# Fitting a minibinder to a Francisella iron-trafficking protein

The surface this binder covers consists of a proline-rich loop and the neighboring helices of the probable Fe(2+)-trafficking protein from Francisella tularensis subsp. holarctica. All structures and effects on binding described here come from prediction, with no laboratory test behind them.

Target: MTKVFCKKYHQELDAIPFQPLPGELGKKIHNEISNKAWQAWLAHQTILINEYRLNLIEPKAKEFLKEEMYKFLFEGKEEKPEQFSEI

Starting binder: NSKLSSKELKKELKKVIKKFRKTSNKVNKVVDKEGKLSKKDAKKRKKELLKMIRKLNRIEAKGPEMKKETSEMKNFVRDLLLEMEDFLENN

Structure prediction before any mutation:
Amino acid sequence: MTKVFCKKYHQELDAIPFQPLPGELGKKIHNEISNKAWQAWLAHQTILINEYRLNLIEPKAKEFLKEEMYKFLFEGKEEKPEQFSEI
Amino acid sequence: NSKLSSKELKKELKKVIKKFRKTSNKVNKVVDKEGKLSKKDAKKRKKELLKMIRKLNRIEAKGPEMKKETSEMKNFVRDLLLEMEDFLENN
């Protein structure tokens, strides 16, 4: 099992088994974020989708989720759900 | 739910994992070089990824004890599916 030093949890943990997104952001996440942190993000993403009733086909919803993902993984703070009308 | 059935299900899961790695690598290489996929490529990858979802659902139905692994794998497949739909909408 490949290990990575996880920037969210500040310890060496199992890596994400696949690059999670295409492109440079996906490479950064794959190199710097553990699978544990990635799974935590996916759970948080589900909460955001349900709470804001996001339509995943819409570009605005995708952009919002990408920004929230970056904050969750690299900035260490939970996001307050004050931006809820992204229909 | 015999030992042979569980071993066979794990083998089938490994096949899906291999296929996903192949598809994911193809997408990543093209995006790294060109910044996007063509609509034709995105449609092809979408079909491959949907097929993987169906296989993972069948594995999970036959072996509920594998739900953690199949759910994690489905998450990766669905994430890449969303990226394919993004390429289709933005071209």
């Amino acid at each position: 099992m490949t290990k990575v030093f996880c920037k969210k949890y500040h310890q060496e943990l199992d890596a994400i088994p696949f690059q999670p997104l295409p492109g440079e952001l996906g490479k950064k996440i794959h190199n710097e974020i553990s699978n544990k942190a990635w799974q935590a993000w996916l759970a948080h993403q589900t909460i955001l989708i349900n709470e804001y009733r996001l339509n995943l086909i819409e570009p605005k919803a995708k952009e919002f989720l990408k920004e929230e993902m970056y904050k969750f993984l690299f900035e260490g703070k939970e996001e307050k759900p004050e931006q809820f009308s992204e229909i | 739910n015999s030992k042979l059935s569980s071993k066979e299900l794990k083998k089938e899961l490994k096949k899906v994992i291999k296929k996903f790695r192949k598809t994911s690598n193809k997408v990543n290489k093209v995006v790294d070089k060109e910044g996007k996929l063509s609509k034709k490529d995105a449609k092809k990858r979408k079909k491959e990824l949907l097929k993987m979802i169906r296989k993972l659902n069948r594995i999970e139905a036959k072996g509920p004890e594998m739900k953690k692994e199949t759910s994690e794998m489905k998450n990766f497949v669905r994430d890449l599916l969303l990226e394919m739909e993004d390429f289709l909408e933005n071209n």

The target's loop runs from I16 to G23, with helical residues K27, W38, L42 and K62 completing the site. The 91-residue binder meets it with helices 1 and 3. Each step mutates the working design, the best so far, and is compared with it.

## Step 1: N75Y/F76M/L82H

On helix 3, N75 rests on the target's L42, F76 on its I16, P17, F18 and W38, and L82 on its L56. Were the binder to take on N75Y/F76M/L82H, the predicted result would be a large loss of binding. No reliable pose emerges. Flexible methionine may fill the aromatic site poorly, though the other mutations could contribute.

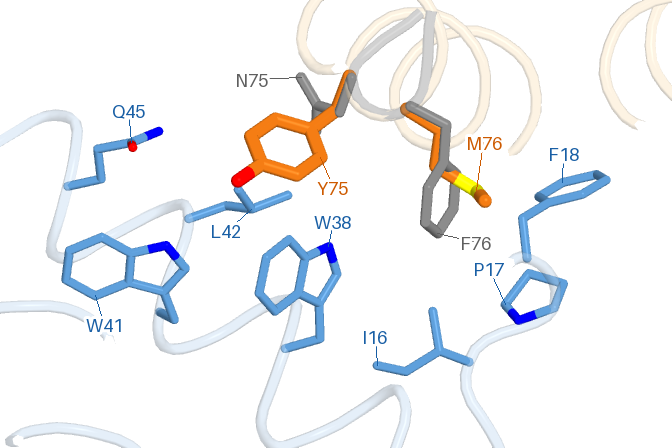
F76M and N75Y overlaid near the target's F18, W38 and L42, with old side chains gray, new ones orange and target residues blue. Throughout, dashed lines are the polar contacts of just the one model drawn; only those that persist from model to model count as bonds in the text.

## Step 2: R21Q/D32E/N90D

On helix 1, R21 lies against the target's F18 and hydrogen-bonds to its P17 backbone, while D32 forms a salt bridge with its K27. N90 has no steady partner. Consider R21Q/D32E/N90D, which tends to worsen predicted binding sharply. The complex cannot be placed with confidence. Glutamate keeps the charge at 32 but may reach too far; the cause remains unresolved.

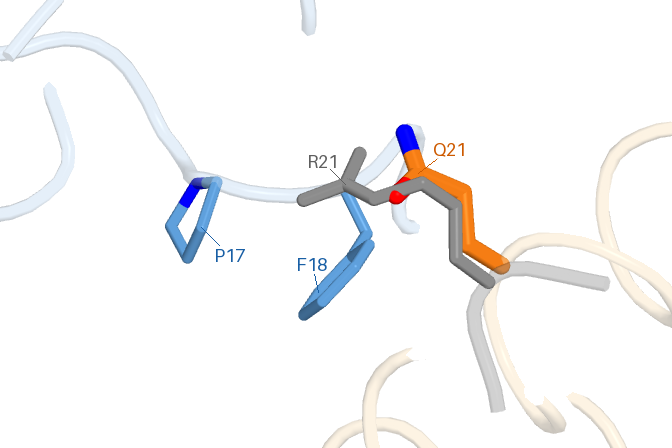
R21Q beside the target's P17 and F18.

## Step 3: E72R/F76W/D86R

Binder E72 grazes the target's Q39, F76 sits between loop and helix, and D86 pairs with the target's K62. With E72R/F76W/D86R in place, the modelled binder appears to fall far short of the working design. Its pose is uncertain. Arginine at 86 would face a like charge, and tryptophan may be too large at 76.

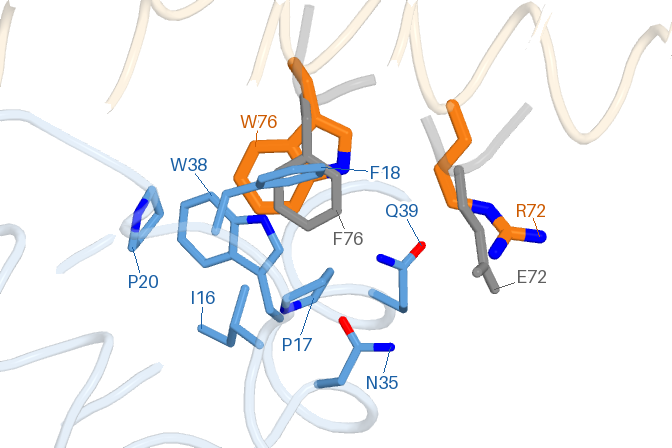
F76W and E72R near the target's F18, W38 and Q39.

## Step 4: N75S/L81I/L88I

Binder N75 leans on the target's L42, whereas L81 and L88 make no lasting contact. For N75S/L81I/L88I, the computed binding outlook is likely positive, and this becomes the working design. S75 only brushes L42, and neither isoleucine engages the target. The contacts do not explain the gain.

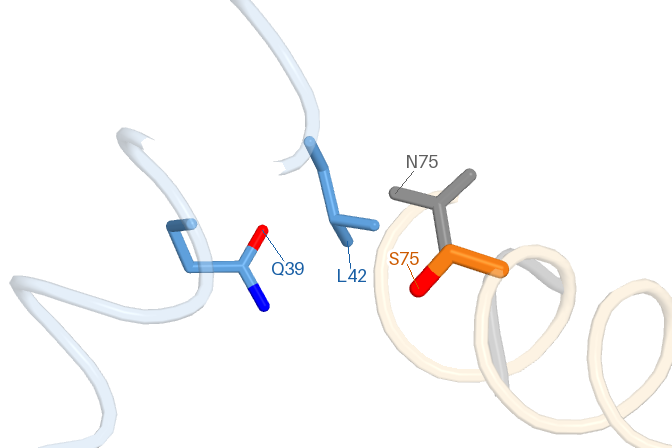
N75S beside the target's Q39 and L42.

## Step 5: R21S/F76Q/L80M

Binder R21 and F76 both touch the target's F18, and L80 covers its P22. Should the binder take on R21S/F76Q/L80M, the expected result is much weaker binding. No convincing pose remains. Glutamine would put a polar amide among nonpolar rings, plausibly at a high cost.

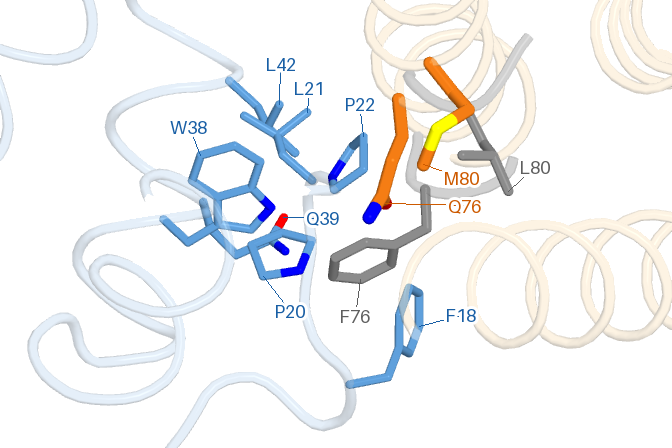
F76Q and L80M near the target's F18, P22 and W38.

## Step 6: E72L/F76I/L82V

Binder E72 now rests on the target's Q39, F76 holds its usual site, and L82 skims the target's L56 and K62. Consider E72L/F76I/L82V, which is predicted to worsen binding greatly. There is no dependable pose to inspect. Isoleucine is hydrophobic but lacks a flat ring, so shape may matter at 76 too.

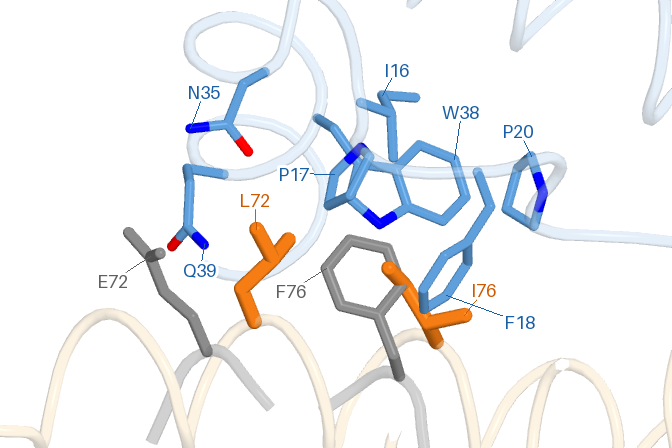
F76I and E72L near the target's F18, W38 and Q39.

## Step 7: D32Y/E83V/D86M

Binder D32 and D86 pair with the target's K27 and K62, and E83 lies across its L21 and P22. With D32Y/E83V/D86M in place, the binder appears to underperform the working design badly in prediction. It finds no settled position. Removing both lysine partners at once is a plausible cause.

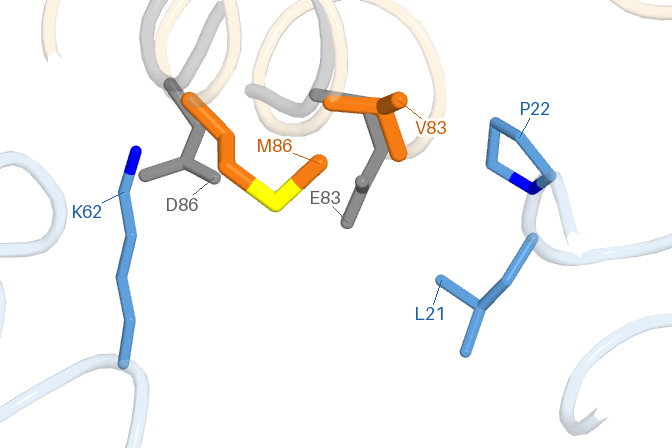
E83V and D86M overlaid near the target's L21, P22 and K62.

## Step 8: I17N/E72R/E83Y

Binder I17 touches the target's F18, E72 its Q39, and E83 its L21 and P22. The predicted binding outlook for I17N/E72R/E83Y is likely negative. The binder adopts a different pose: N17 and R72 hydrogen-bond to the backbone of the target's L56 and I57, respectively, and Y83 meets its L42 and A43. These contacts apparently do not replace the grip on the proline-rich loop.

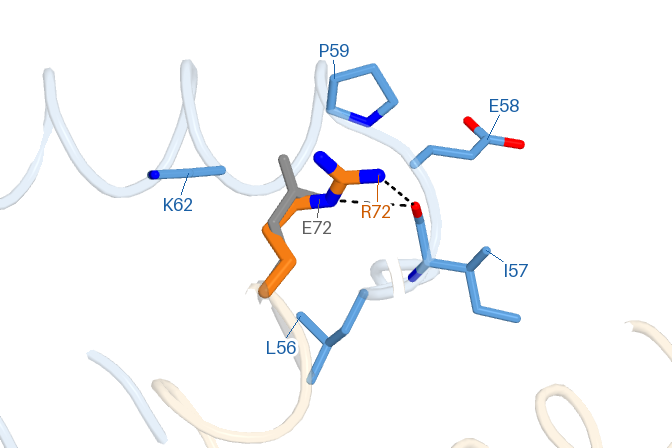
E72R in an overlay with the target's I57, E58, P59 and K62.

## Step 9: N28L/V31F/F76T

Binder N28 skims the target's Q19, L21 and P22, V31 sits on P22, and F76 reaches F18 and W38. Were the binder to adopt N28L/V31F/F76T, modelled binding would drop steeply. No trustworthy pose results. Threonine probably underfills the site at 76, while phenylalanine at 31 may crowd the proline.

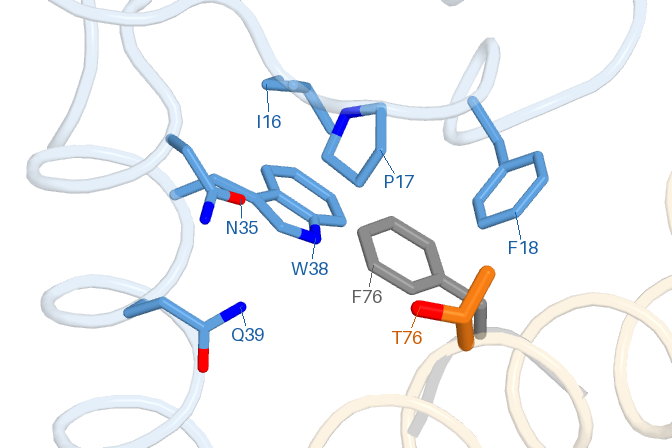
F76T overlaid near the target's I16, P17, F18 and W38.

## Step 10: N28Q/E85D/D86W

Binder N28 lightly touches the target's loop, E85 grazes its K62, and D86 forms the salt bridge to that lysine. Take N28Q/E85D/D86W, which tends to weaken computed binding severely. The pose is again uncertain. Bulky tryptophan likely makes a poor partner for the lysine's charged tip.

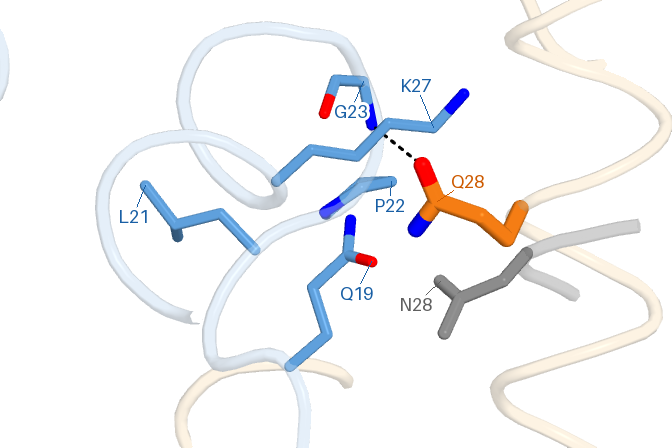
N28Q beside the target's Q19, L21 and P22.

## Step 11: L13F/I17E/K19E

Of these helix 1 residues, only I17 steadily contacts the target, at F18. With L13F/I17E/K19E in place, the binder is predicted to outbind the working design, and replaces it. E17 still lies against F18, and the other two remain off the interface. Reduced positive charge on this lysine-rich helix might help, but the contacts offer no explanation.

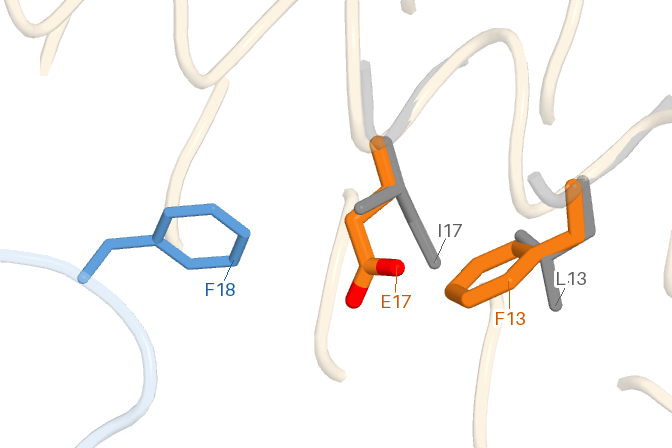
I17E and L13F with the target's F18.

## Step 12: N28I/E65G/D79V

Binder N28 brushes the target's Q19, L21 and P22, D79 grazes its P20 and W38, and E65 sits in a binder loop without a steady partner. For N28I/E65G/D79V, the modelled binding outlook is strongly positive, and all three carry forward.

I28 now packs against the target's Q19, and V79 against its W38 and L42; G65 stays clear. Elsewhere, binder E72 and S75 gain hydrogen bonds to the target's N35 and Q39, and binder F87 settles on P22 as L80 leaves it. Replacing a carboxylate beside hydrophobic residues probably lets helix 3 seat better, although V79 is never tested alone.

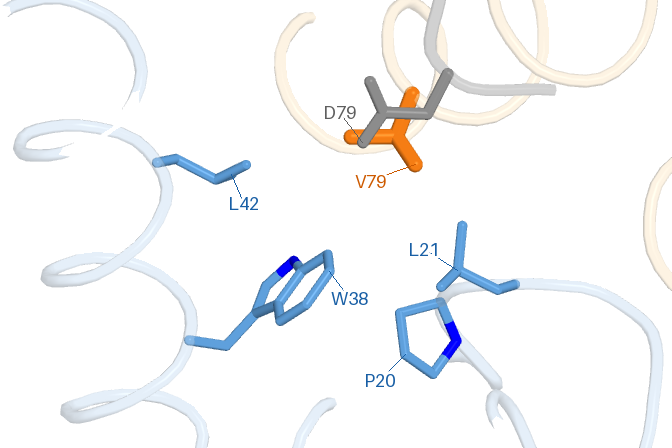
D79V among the target's P20, L21, W38 and L42.

## Step 13: F20Y/E72P/E85D

Binder F20 lies on the target's F18, E72 hydrogen-bonds to its N35, and E85 skims its K62. Were the binder to acquire F20Y/E72P/E85D, the prediction would be a major loss of binding. Y20 keeps its contact, but P72 and D85 have none. The binder also loses the R21 and S75 hydrogen bonds and V79's contact with the target's L42. Proline may distort helix 3, spreading the damage.

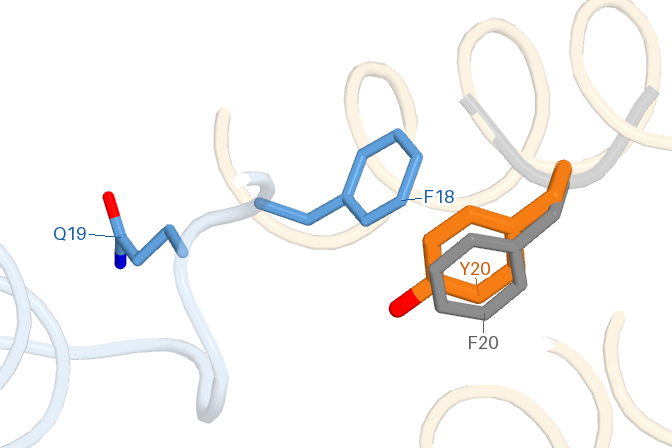
F20Y beside the target's F18 and Q19.

## Step 14: F20R/F76P/E83V

Binder F20 and F76 share the target's F18, while E83 covers its L21 and P22. Consider F20R/F76P/E83V, which is expected to worsen binding drastically. The pose changes: R20 pairs with the target's E51, P76 makes a backbone hydrogen bond to its N50, and V83 grazes its T46. Losing both rings probably releases the loop.

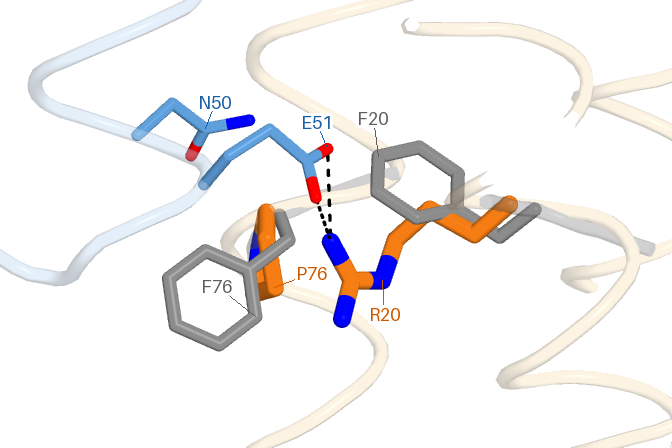
F76P and F20R in an overlay with the target's N50 and E51.

## Step 15: F20Q/R21F/F87A

Binder F20 and R21 contact the target's F18, R21 also bonds to its P17 backbone, and F87 covers its P22. With F20Q/R21F/F87A in place, the modelled binder appears to trail the working design by a wide margin. No credible pose survives. Aromatic packing is removed at both ends of the loop, and F21 seemingly cannot compensate.

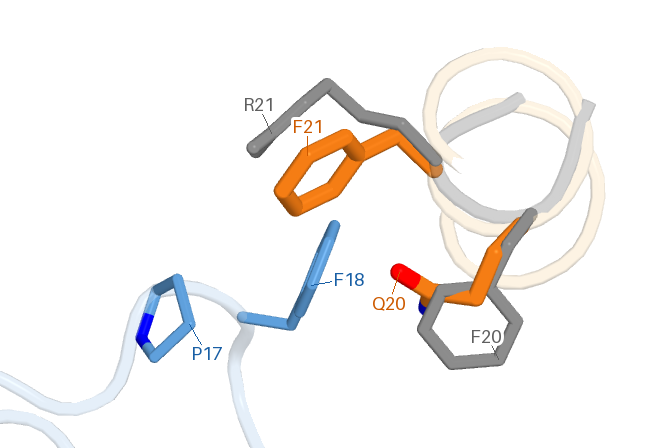
R21F and F20Q overlaid near the target's P17 and F18.

## Step 16: R21E/D86N/E89D

Binder R21 engages the target's P17 and F18, D86 pairs with its K62, and E89 brushes its I57 and K62. The computed binding outlook for R21E/D86N/E89D is likely neutral, so the working design stays. E21 loses the backbone bond but still touches F18. N86 hydrogen-bonds to K62, while D89 takes over the salt bridge. Arginine at 21 thus seems dispensable here, and the lysine's acidic partner can apparently move.

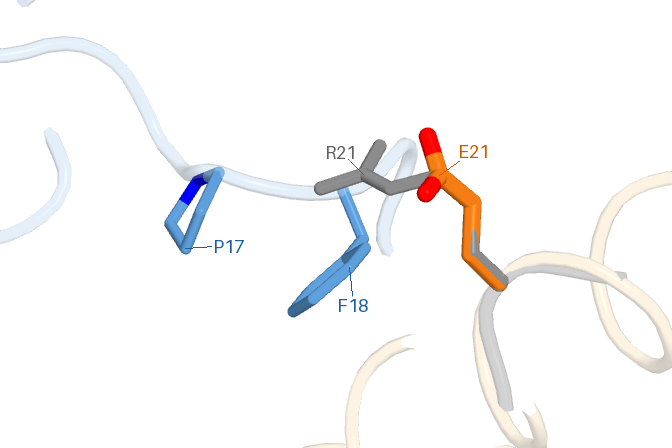
R21E beside the target's P17 and F18.

## What this target wants

The best design comes from step 12 and carries L13F/I17E/K19E/N28I/E65G/N75S/D79V/L81I/L88I. Its interface is confidently modelled, and its predicted binding is far better than the starting binder's.

Final binder: NSKLSSKELKKEFKKVEKEFRKTSNKVIKVVDKEGKLSKKDAKKRKKELLKMIRKLNRIEAKGPGMKKETSEMKSFVRVLILEMEDFIENN

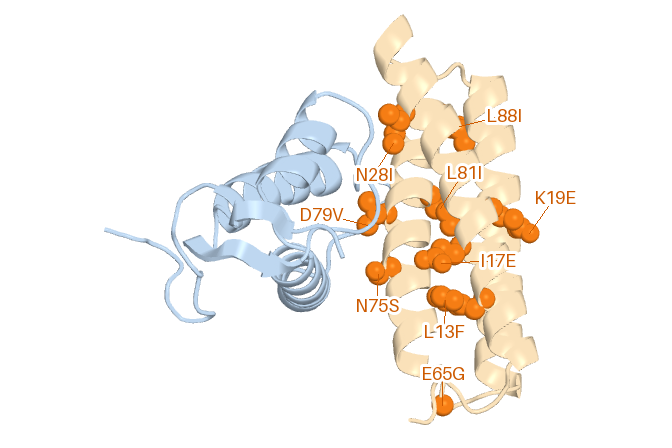
The final complex, with the target pale blue, the binder pale orange and side chains that differ from the start as orange spheres.

The predictions favor a nonpolar center. Binder F76 spans the target's I16, P17, F18 and W38, and every variant replacing it fares far worse, though always alongside other mutations. Binder F20 and M73 further enclose F18, aided by E17 and R21, where charged side chains are tolerated. Binder V27, V31, F87 and the long side chain of E83 cover the target's P22. Branched hydrophobic residues appear to suit 79, against the target's W38 and L42, and 28, against its Q19.

Around that center, the predictions favor polar partners: binder E72 and S75 for the target's N35 and Q39, D32 for its K27, and an acid at 86 or 89 for its K62. They argue against giving up the phenylalanines, putting proline in helix 3, or placing a positive or bulky nonpolar side chain at 86.